The target is an RNA-binding S4 domain-containing protein from Atribacterota.

Target sequence: MRLDKYLKVTKLIKRRTQAQIACKNNRVYLNSHIAKPSSMVKVGDEIKIVSPVMMLRVKVLQIPVNNQYSDDFFDVIEQKKLEAE

Starting nanobody, numbered sequentially along the chain: ELQLVESGGGLVQAGGSLTVSCAASGFTLSTGPSGWSRQAPGKERELVAMIRRLGRTFYADTVEGRFTISRDNAKNTLYLQMNSLKPEDTAMYYCVANSNGAYFGGWNGDNYWGQGTQVTVSG

Structure prediction before any mutation:
């Protein structure tokens, strides 16, 4: 599954266009490398997302198949509040 | 208007138990992740526990096995049950929630924080 779709379907990022912009602004890492919206996501991958106010790091557990929400798509490894500059 | 209001903090002896709660208004907690952070004097804010949309939980290593997060969807209220309390658990406890159903709803962030409730563990 494309990273931008994975981010949206799993509710890591609310909208697919926001996921695409986040990738293009170097705010999304796949396995510690800056990722493209088109990067393919696999089970066992690590995704890190950095916004102005929060960093979230997750491990991919499942790839969605039917667009139904599940808490079991990923596991949170690390979450930090970033202070506003 | 969106609000998170914590309550239930207080002074407790080491080894004791305490429950803190967080009432949310203006949005539904169960649409996205919500949880607890804490800040001890002179330390950075630490995420303690999170509960996700369908109930999957996350705990910091420092509290796992001692703390239990839960959510009452009917009361729109988040709870943190703290057992086997240690002096190191002394902190201001803050409720945090995302109001838009996703971890990242916009790049300004839609995470809301309460004013906090003080938990003091003596011993």
């Amino acid at each position: 599954m494309r990273l931008d779709k994975y981010l949206k379907v799993t509710k890591l990022i609310k909208r697919r266009t926001q996921a695409q912009i986040a990738c293009k602004n170097n705010r999304v890492y796949l396995n510690s490398h800056i990722a493209k919206p088109s990067s393919m996501v696999k089970v066992g991958d690590e995704i890190k997302i950095v916004s102005p106010v929060m960093m979230l790091r997750v491990k991919v557990l499942q790839i969605p198949v039917n667009n139904q929400y599940s808490d079991d798509f990923f596991d949170v490894i690390e979450q930090k509040k970033l202070e506003a500059e | 208007e969106l609000q998170l209001v914590e309550s239930g903090g207080g002074l407790v002896q080491a080894g004791g138990s305490l429950t803190v709660s967080c009432a949310a208004s203006g949005f539904t907690l169960s649409t996205g992740p919500s949880g607890w952070s804490r800040q001890a004097p002179g330390k950075e804010r630490e995420l303690v526990a999170m509960i996700r949309r369908l109930g999957r939980t996350f705990y910091a290593d420092t509290v796992e096995g001692r703390f239990t997060i839960s959510r009452d969807n009917a009361k729109n209220t988040l709870y943190l049950q703290m057992n086997s309390l240690k002096p190191e658990d002394t902190a201001m406890y803050y409720c945090v929630a995302n109001s838009n159903g996703a971890y990242f709803g916009g790049w300004n962030g839609d995470n809301y924080w309460g004013q906090g409730t003080q938990v003091t563990v003596s011993g």

Every structure and binding effect described here is a computational prediction, not a measurement.

## Trial 1

Q: Binder R56, in CDR2, contacts target D71 and forms salt bridges with D72 and D75. Is it true, as my colleague thinks, that R56L is predicted to bind more poorly than the parent, meaning the best design so far?

A: Yes, predicted binding is weaker, so the starting design remains the parent. The variant cannot be placed reliably, probably because leucine cannot pair with the aspartates.

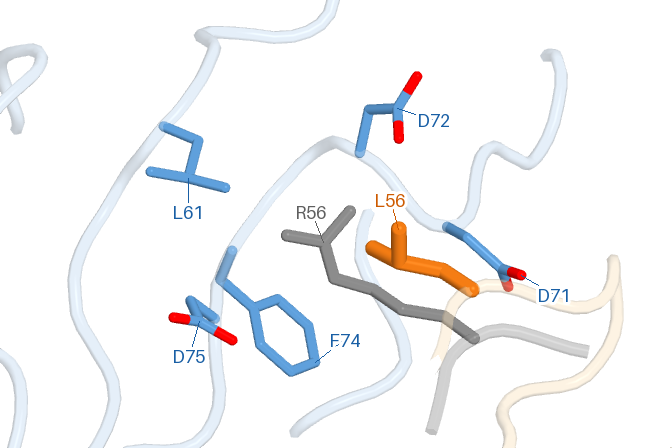
R56L near target D71, D72 and D75, with the old side chain gray, the new one orange and target residues blue. These views use one predicted model apiece and draw its polar contacts as dashes; the text counts only contacts that most of the models share.

## Trial 2

Q: Binder W107, in CDR3, rests against target R27, S51 and P52. Is W107D predicted to bind more tightly than the parent?

A: Yes, modelled binding is tighter, and W107D is carried forward. The aspartate makes no lasting target contact, so the contacts do not explain the gain.

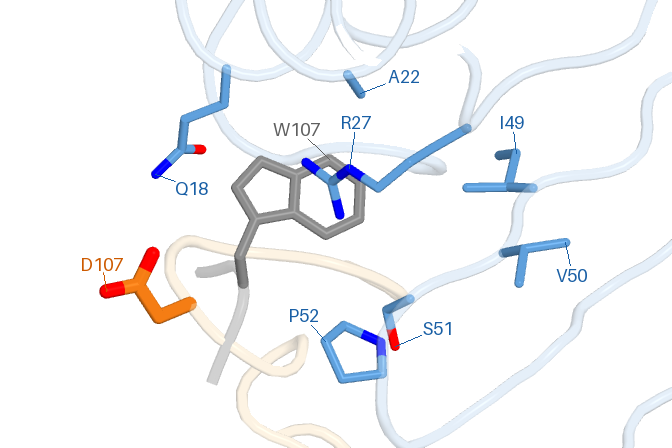
W107D beside target R27, S51 and P52.

## Trial 3

Q: In the binder's CDR2, M50 touches target V76, and R52 hydrogen-bonds to the backbone of target D71 and F74. In CDR3, A102 meets target K11 and K14. Which direction does predicted binding move with M50Y, R52E and A102Q?

A: Sharply downward, and no dependable complex emerges. Reversing a charge near the target's aspartates is a plausible cause, but the three changes are not separated.

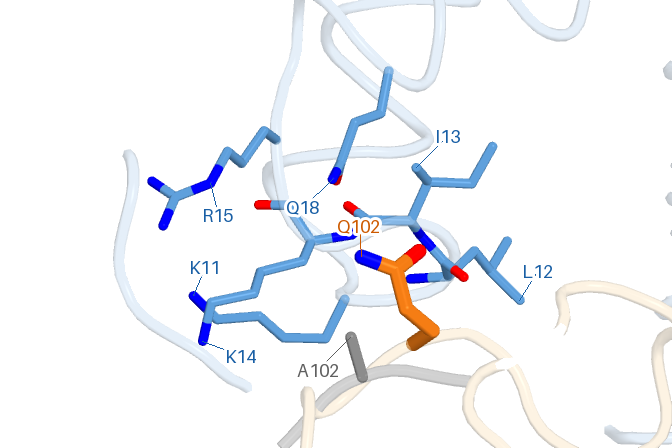
A102Q laid onto the parent's pose, near target K11 and K14.

## Trial 4

Q: Binder F104, in CDR3, nestles among target I13, I49, S51, M54 and L56, and its backbone bonds with those of L12 and K14. My colleague expects F104S to weaken binding. Does the prediction agree?

A: Yes, computed binding is weaker. Serine keeps only the backbone bond to target L12 and is probably too small and polar for this largely hydrophobic patch.

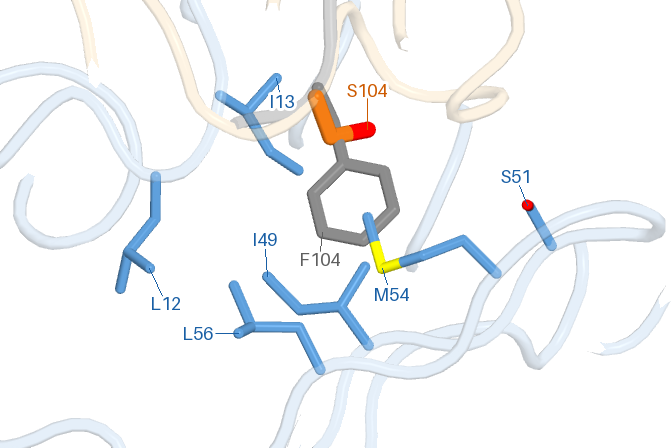
F104S among target I13, I49, M54 and L56.

## Trial 5

Q: Binder R52 lies against target D71 and F74 and hydrogen-bonds to their backbone. Does R52T tighten predicted binding?

A: No, it is expected to bind far more weakly, and its placement becomes uncertain. Threonine likely cannot reach the backbone carbonyls that accept arginine's hydrogen bonds.

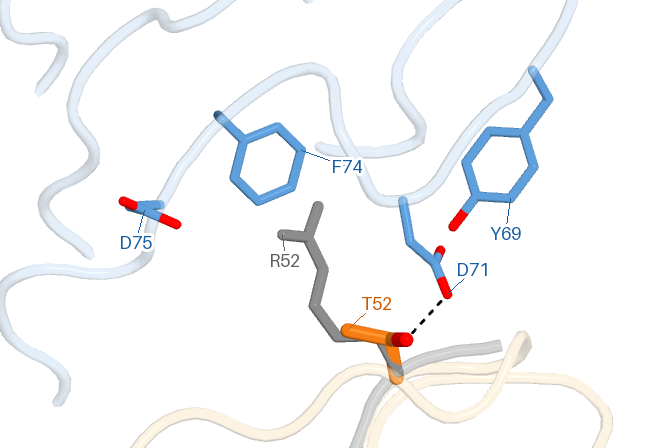
R52T beside target D71 and F74.

## Trial 6

Q: Binder G101, in CDR3, only grazes target K11. Which way does modelled binding move with G101L?

A: Downward. Leucine also just grazes that lysine, while binder R53 loses its backbone hydrogen bond to target D71. Glycine may allow a loop shape that leucine disfavors.

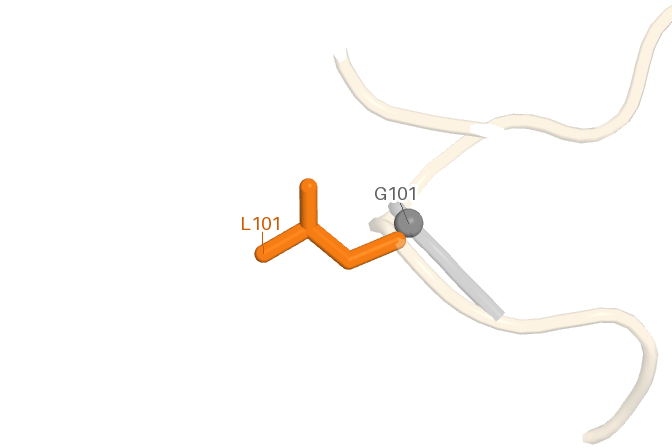
G101L, with no target residue close enough to draw.

## Trial 7

Q: Binder G106, in CDR3, brushes target Q18. Is my colleague justified in expecting G106H to bind more poorly than the parent?

A: No, it is predicted to bind more strongly, and G106H joins W107D in the parent. Histidine settles against target V53 and the pose shifts. Binder R56 and A102 gain hydrogen bonds to the backbone of target D71 and K11, respectively, while some other contacts disappear. The benefit may come from the new packing, the rearrangement or both.

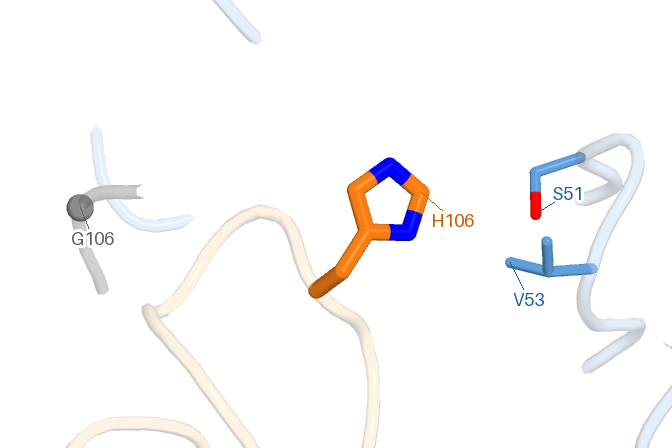
G106H near target S51 and V53, with the old binder laid onto the new pose.

## Trial 8

Q: Binder R52 holds the target backbone at D71 and F74. In CDR3, Y103 sits against target L12, M54 and L56, and binder G105 skims target M54. Do R52H, Y103P and G105L together tighten computed binding?

A: No, predicted binding is far weaker, with no trustworthy pose. Histidine lacks arginine's reach, and proline removes an aromatic ring while constraining the loop, but no single change can be blamed.

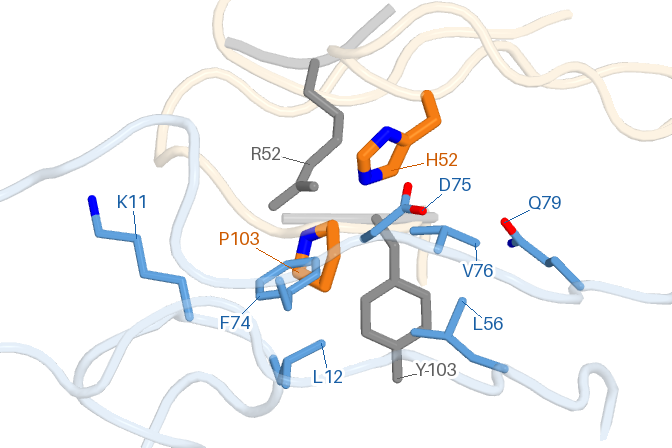
Y103P and R52H with target L12, L56 and F74.

## Trial 9

Q: Binder L54, in CDR2, leans on target Y69 and D71, and its backbone hydrogen-bonds to D71. Where does predicted binding go with L54N?

A: Steeply downward. The variant finds no convincing pose, perhaps because asparagine's small polar amide covers the target's tyrosine ring poorly.

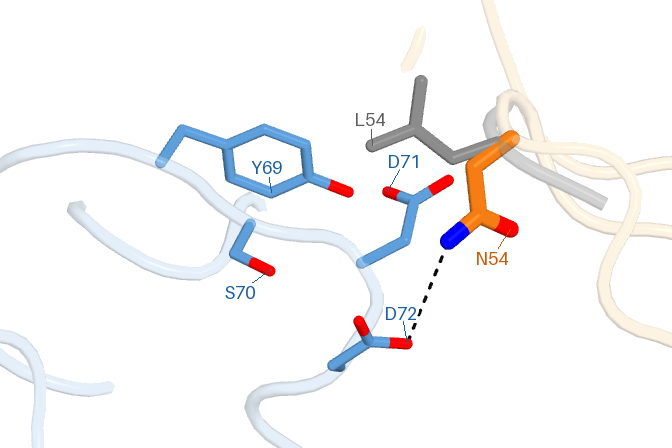
L54N beside target Y69 and D71.

## Trial 10

Q: Binder A102 touches target K11 and F74, sharing a backbone bond with K11. Binder F104 now only brushes target M54 and Q79, while N108, also in CDR3, hydrogen-bonds to the target backbone at K11 and K14. Do A102F, F104L and N108D together weaken predicted binding, as my colleague suspects?

A: Yes, modelled binding falls. Binder F102 meets target K11 and K14, binder L104 scarcely reaches target Q79, and binder D108 has no stable partner. Aspartate's side chain cannot donate hydrogen bonds as asparagine's does, which may contribute, although this trial does not isolate it.

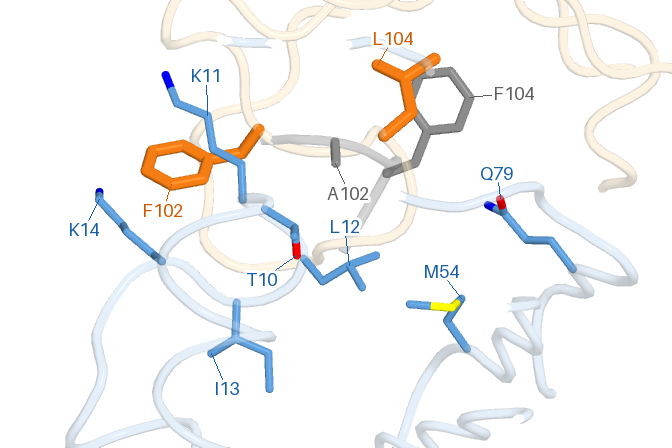
A102F and F104L with target K11, K14, M54 and Q79.

## Trial 11

Q: Binder R52 still bonds to the backbone of target D71 and F74. Is R52S expected to bind more tightly than the parent?

A: No, computed binding is much weaker, and no reliable arrangement is found. Like threonine, serine is probably too short to stand in for arginine.

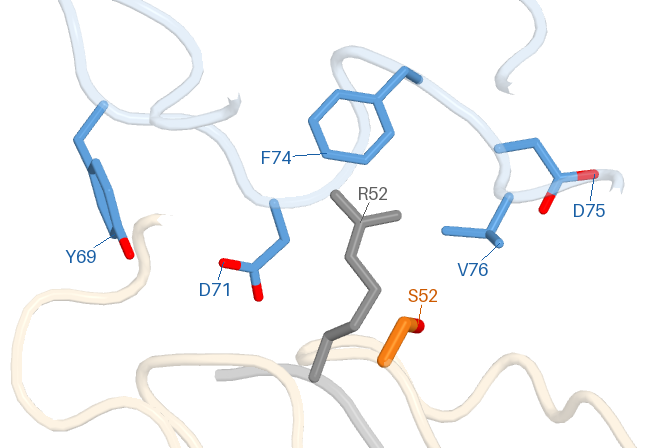
R52S near target D71, F74 and D75.

## Trial 12

Q: In the binder's CDR3, N98 has no regular target partner, N100 grazes target K11, and D107 now touches target I13. Which direction does predicted binding move with N98R, N100D and D107F?

A: Strongly upward, and all three changes enter the parent. Binder D100 forms a salt bridge with target K14, although binder R98 brings a like charge near that lysine. Binder F107 fits against target I13, A22, R27 and I49. The charge pair and hydrophobic packing are plausible contributors, but their shares are unknown.

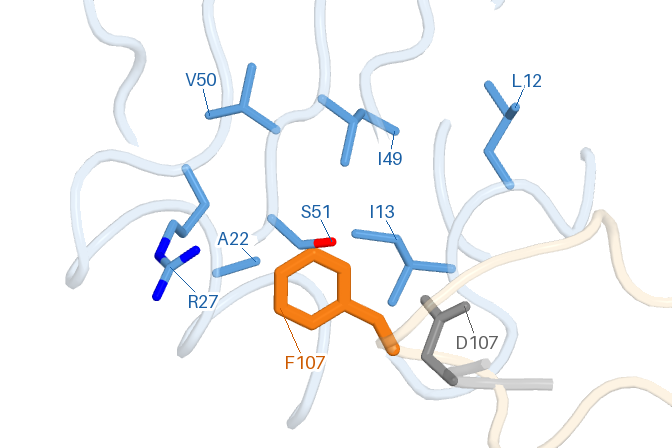
D107F among target I13, A22, R27 and I49.

## Trial 13

Q: Binder T31, in CDR1, makes no persistent target contact. My colleague predicts poorer binding for T31S. What is your opinion?

A: Predicted binding is comparable, and the parent keeps T31. Serine finds no steady partner either, so the lost methyl group probably matters little.

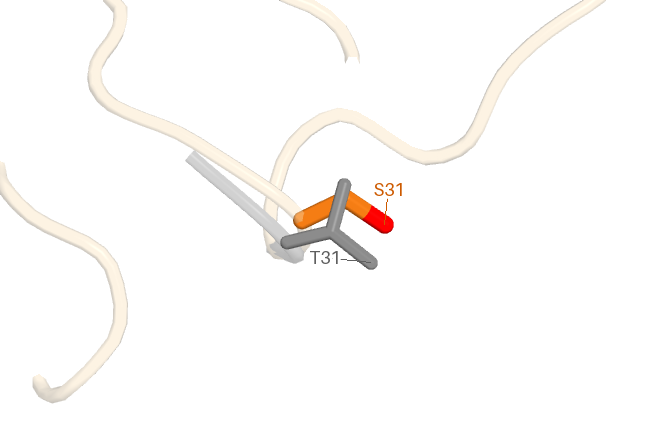
T31S, with no target residue near enough to show.

## Trial 14

Q: Binder R56 hydrogen-bonds with target D71 through both backbone and side chain, and pairs with target D72 and D75. Does R56T give tighter modelled binding?

A: No, predicted binding is far weaker, and the binder's position becomes uncertain. Threonine and leucine both fall short, suggesting that this acidic patch favors a long, positive side chain.

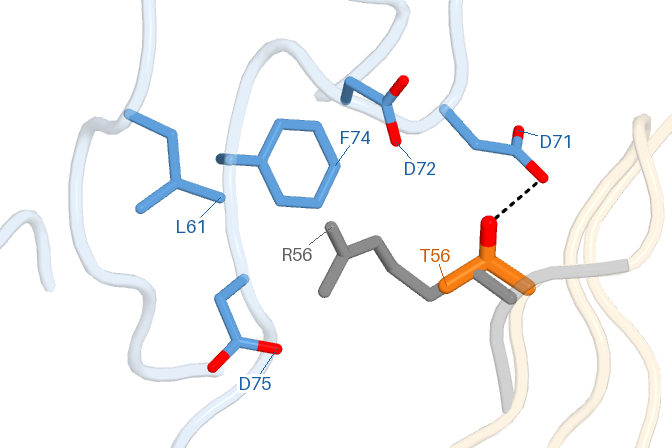
R56T beside target D71, D72 and D75.

## Trial 15

Q: Binder N108 hydrogen-bonds to the backbone of target K11, L12 and K14 and rests against I13 and K14. Which way does computed binding move with N108L?

A: Far downward. Leucine makes only a bond from its own backbone to target S51, and contacts rearrange elsewhere, with binder F104 returning to target L12, I49 and S51. The asparagine amide probably anchors CDR3 in a way a hydrocarbon cannot.

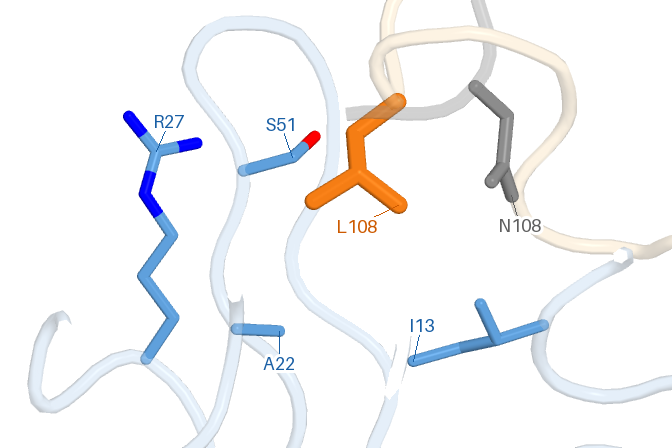
N108L near target I13, R27 and S51, with the old binder laid onto the new pose.

## Trial 16

Q: Binder L54 still lies against target Y69 and D71. Is L54H predicted to bind more poorly, as my colleague believes?

A: No, expected binding is about the same, and the parent retains leucine. Histidine preserves the packing and the backbone bond to target D71. Its ring may supply surface that asparagine lacks, so polarity alone seems not to be the obstacle.

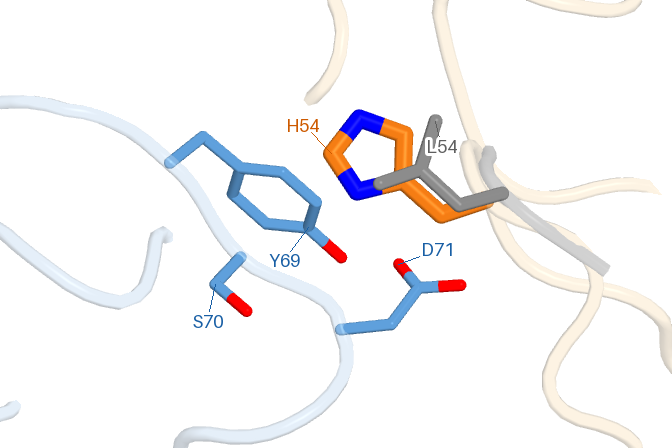
L54H beside target Y69, S70 and D71.

## Trial 17

Q: Binder D110, in CDR3, sits near target E85, which is also negative. Is D110Y predicted to bind more tightly than the parent?

A: No, modelled binding is far weaker. Tyrosine removes the like-charge pairing but has no consistent target contact. Binder Y103 and F104 gain contacts, while binder R53 loses its backbone bond to target D71. These shifts do not clearly explain so large a drop; the aspartate may help shape the loop.

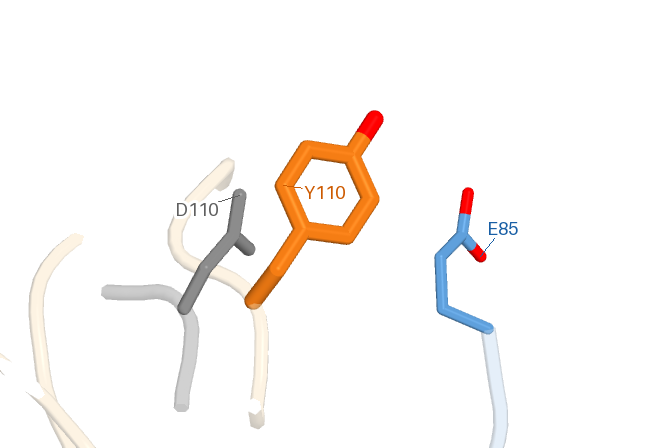
D110Y near target E85.

## What the target favors

The best design carries N98R, N100D, G106H and W107F, the last by way of aspartate. It is predicted to bind far better than the start, with a confidently modelled interface.

Final sequence: ELQLVESGGGLVQAGGSLTVSCAASGFTLSTGPSGWSRQAPGKERELVAMIRRLGRTFYADTVEGRFTISRDNAKNTLYLQMNSLKPEDTAMYYCVARSDGAYFGHFNGDNYWGQGTQVTVSG

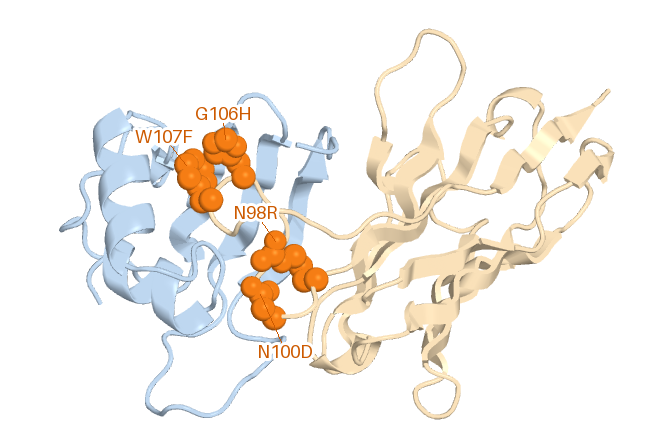
The final complex, with the target pale blue, the binder pale orange and side chains that differ from the start as orange spheres.

In the binder's CDR2, the predictions favor arginine at 52 to reach the target backbone at D71 and F74, and arginine at 56 to pair with target D72 and D75. Binder position 54 needs enough surface to cover target Y69, which leucine or histidine supplies.

In CDR3, they favor asparagine at 108 to bond with the target backbone around K11 to K14, and histidine at 106, which ends up against target S51 and E85. Binder R98, D100 and F107 are supported as a set, offering an acid to target K14 and a ring to target I13 and I49. The best design also keeps aromatic Y103 and F104, though Y103 is never changed alone and F104 ends up against target L82.

The predictions argue against shortening or neutralizing binder R52 or R56, and against asparagine at 54, serine at 104 or leucine at 108. They also disfavor leucine at binder position 101 and tyrosine at 110, even though the glycine and aspartate there appear to offer the target little directly.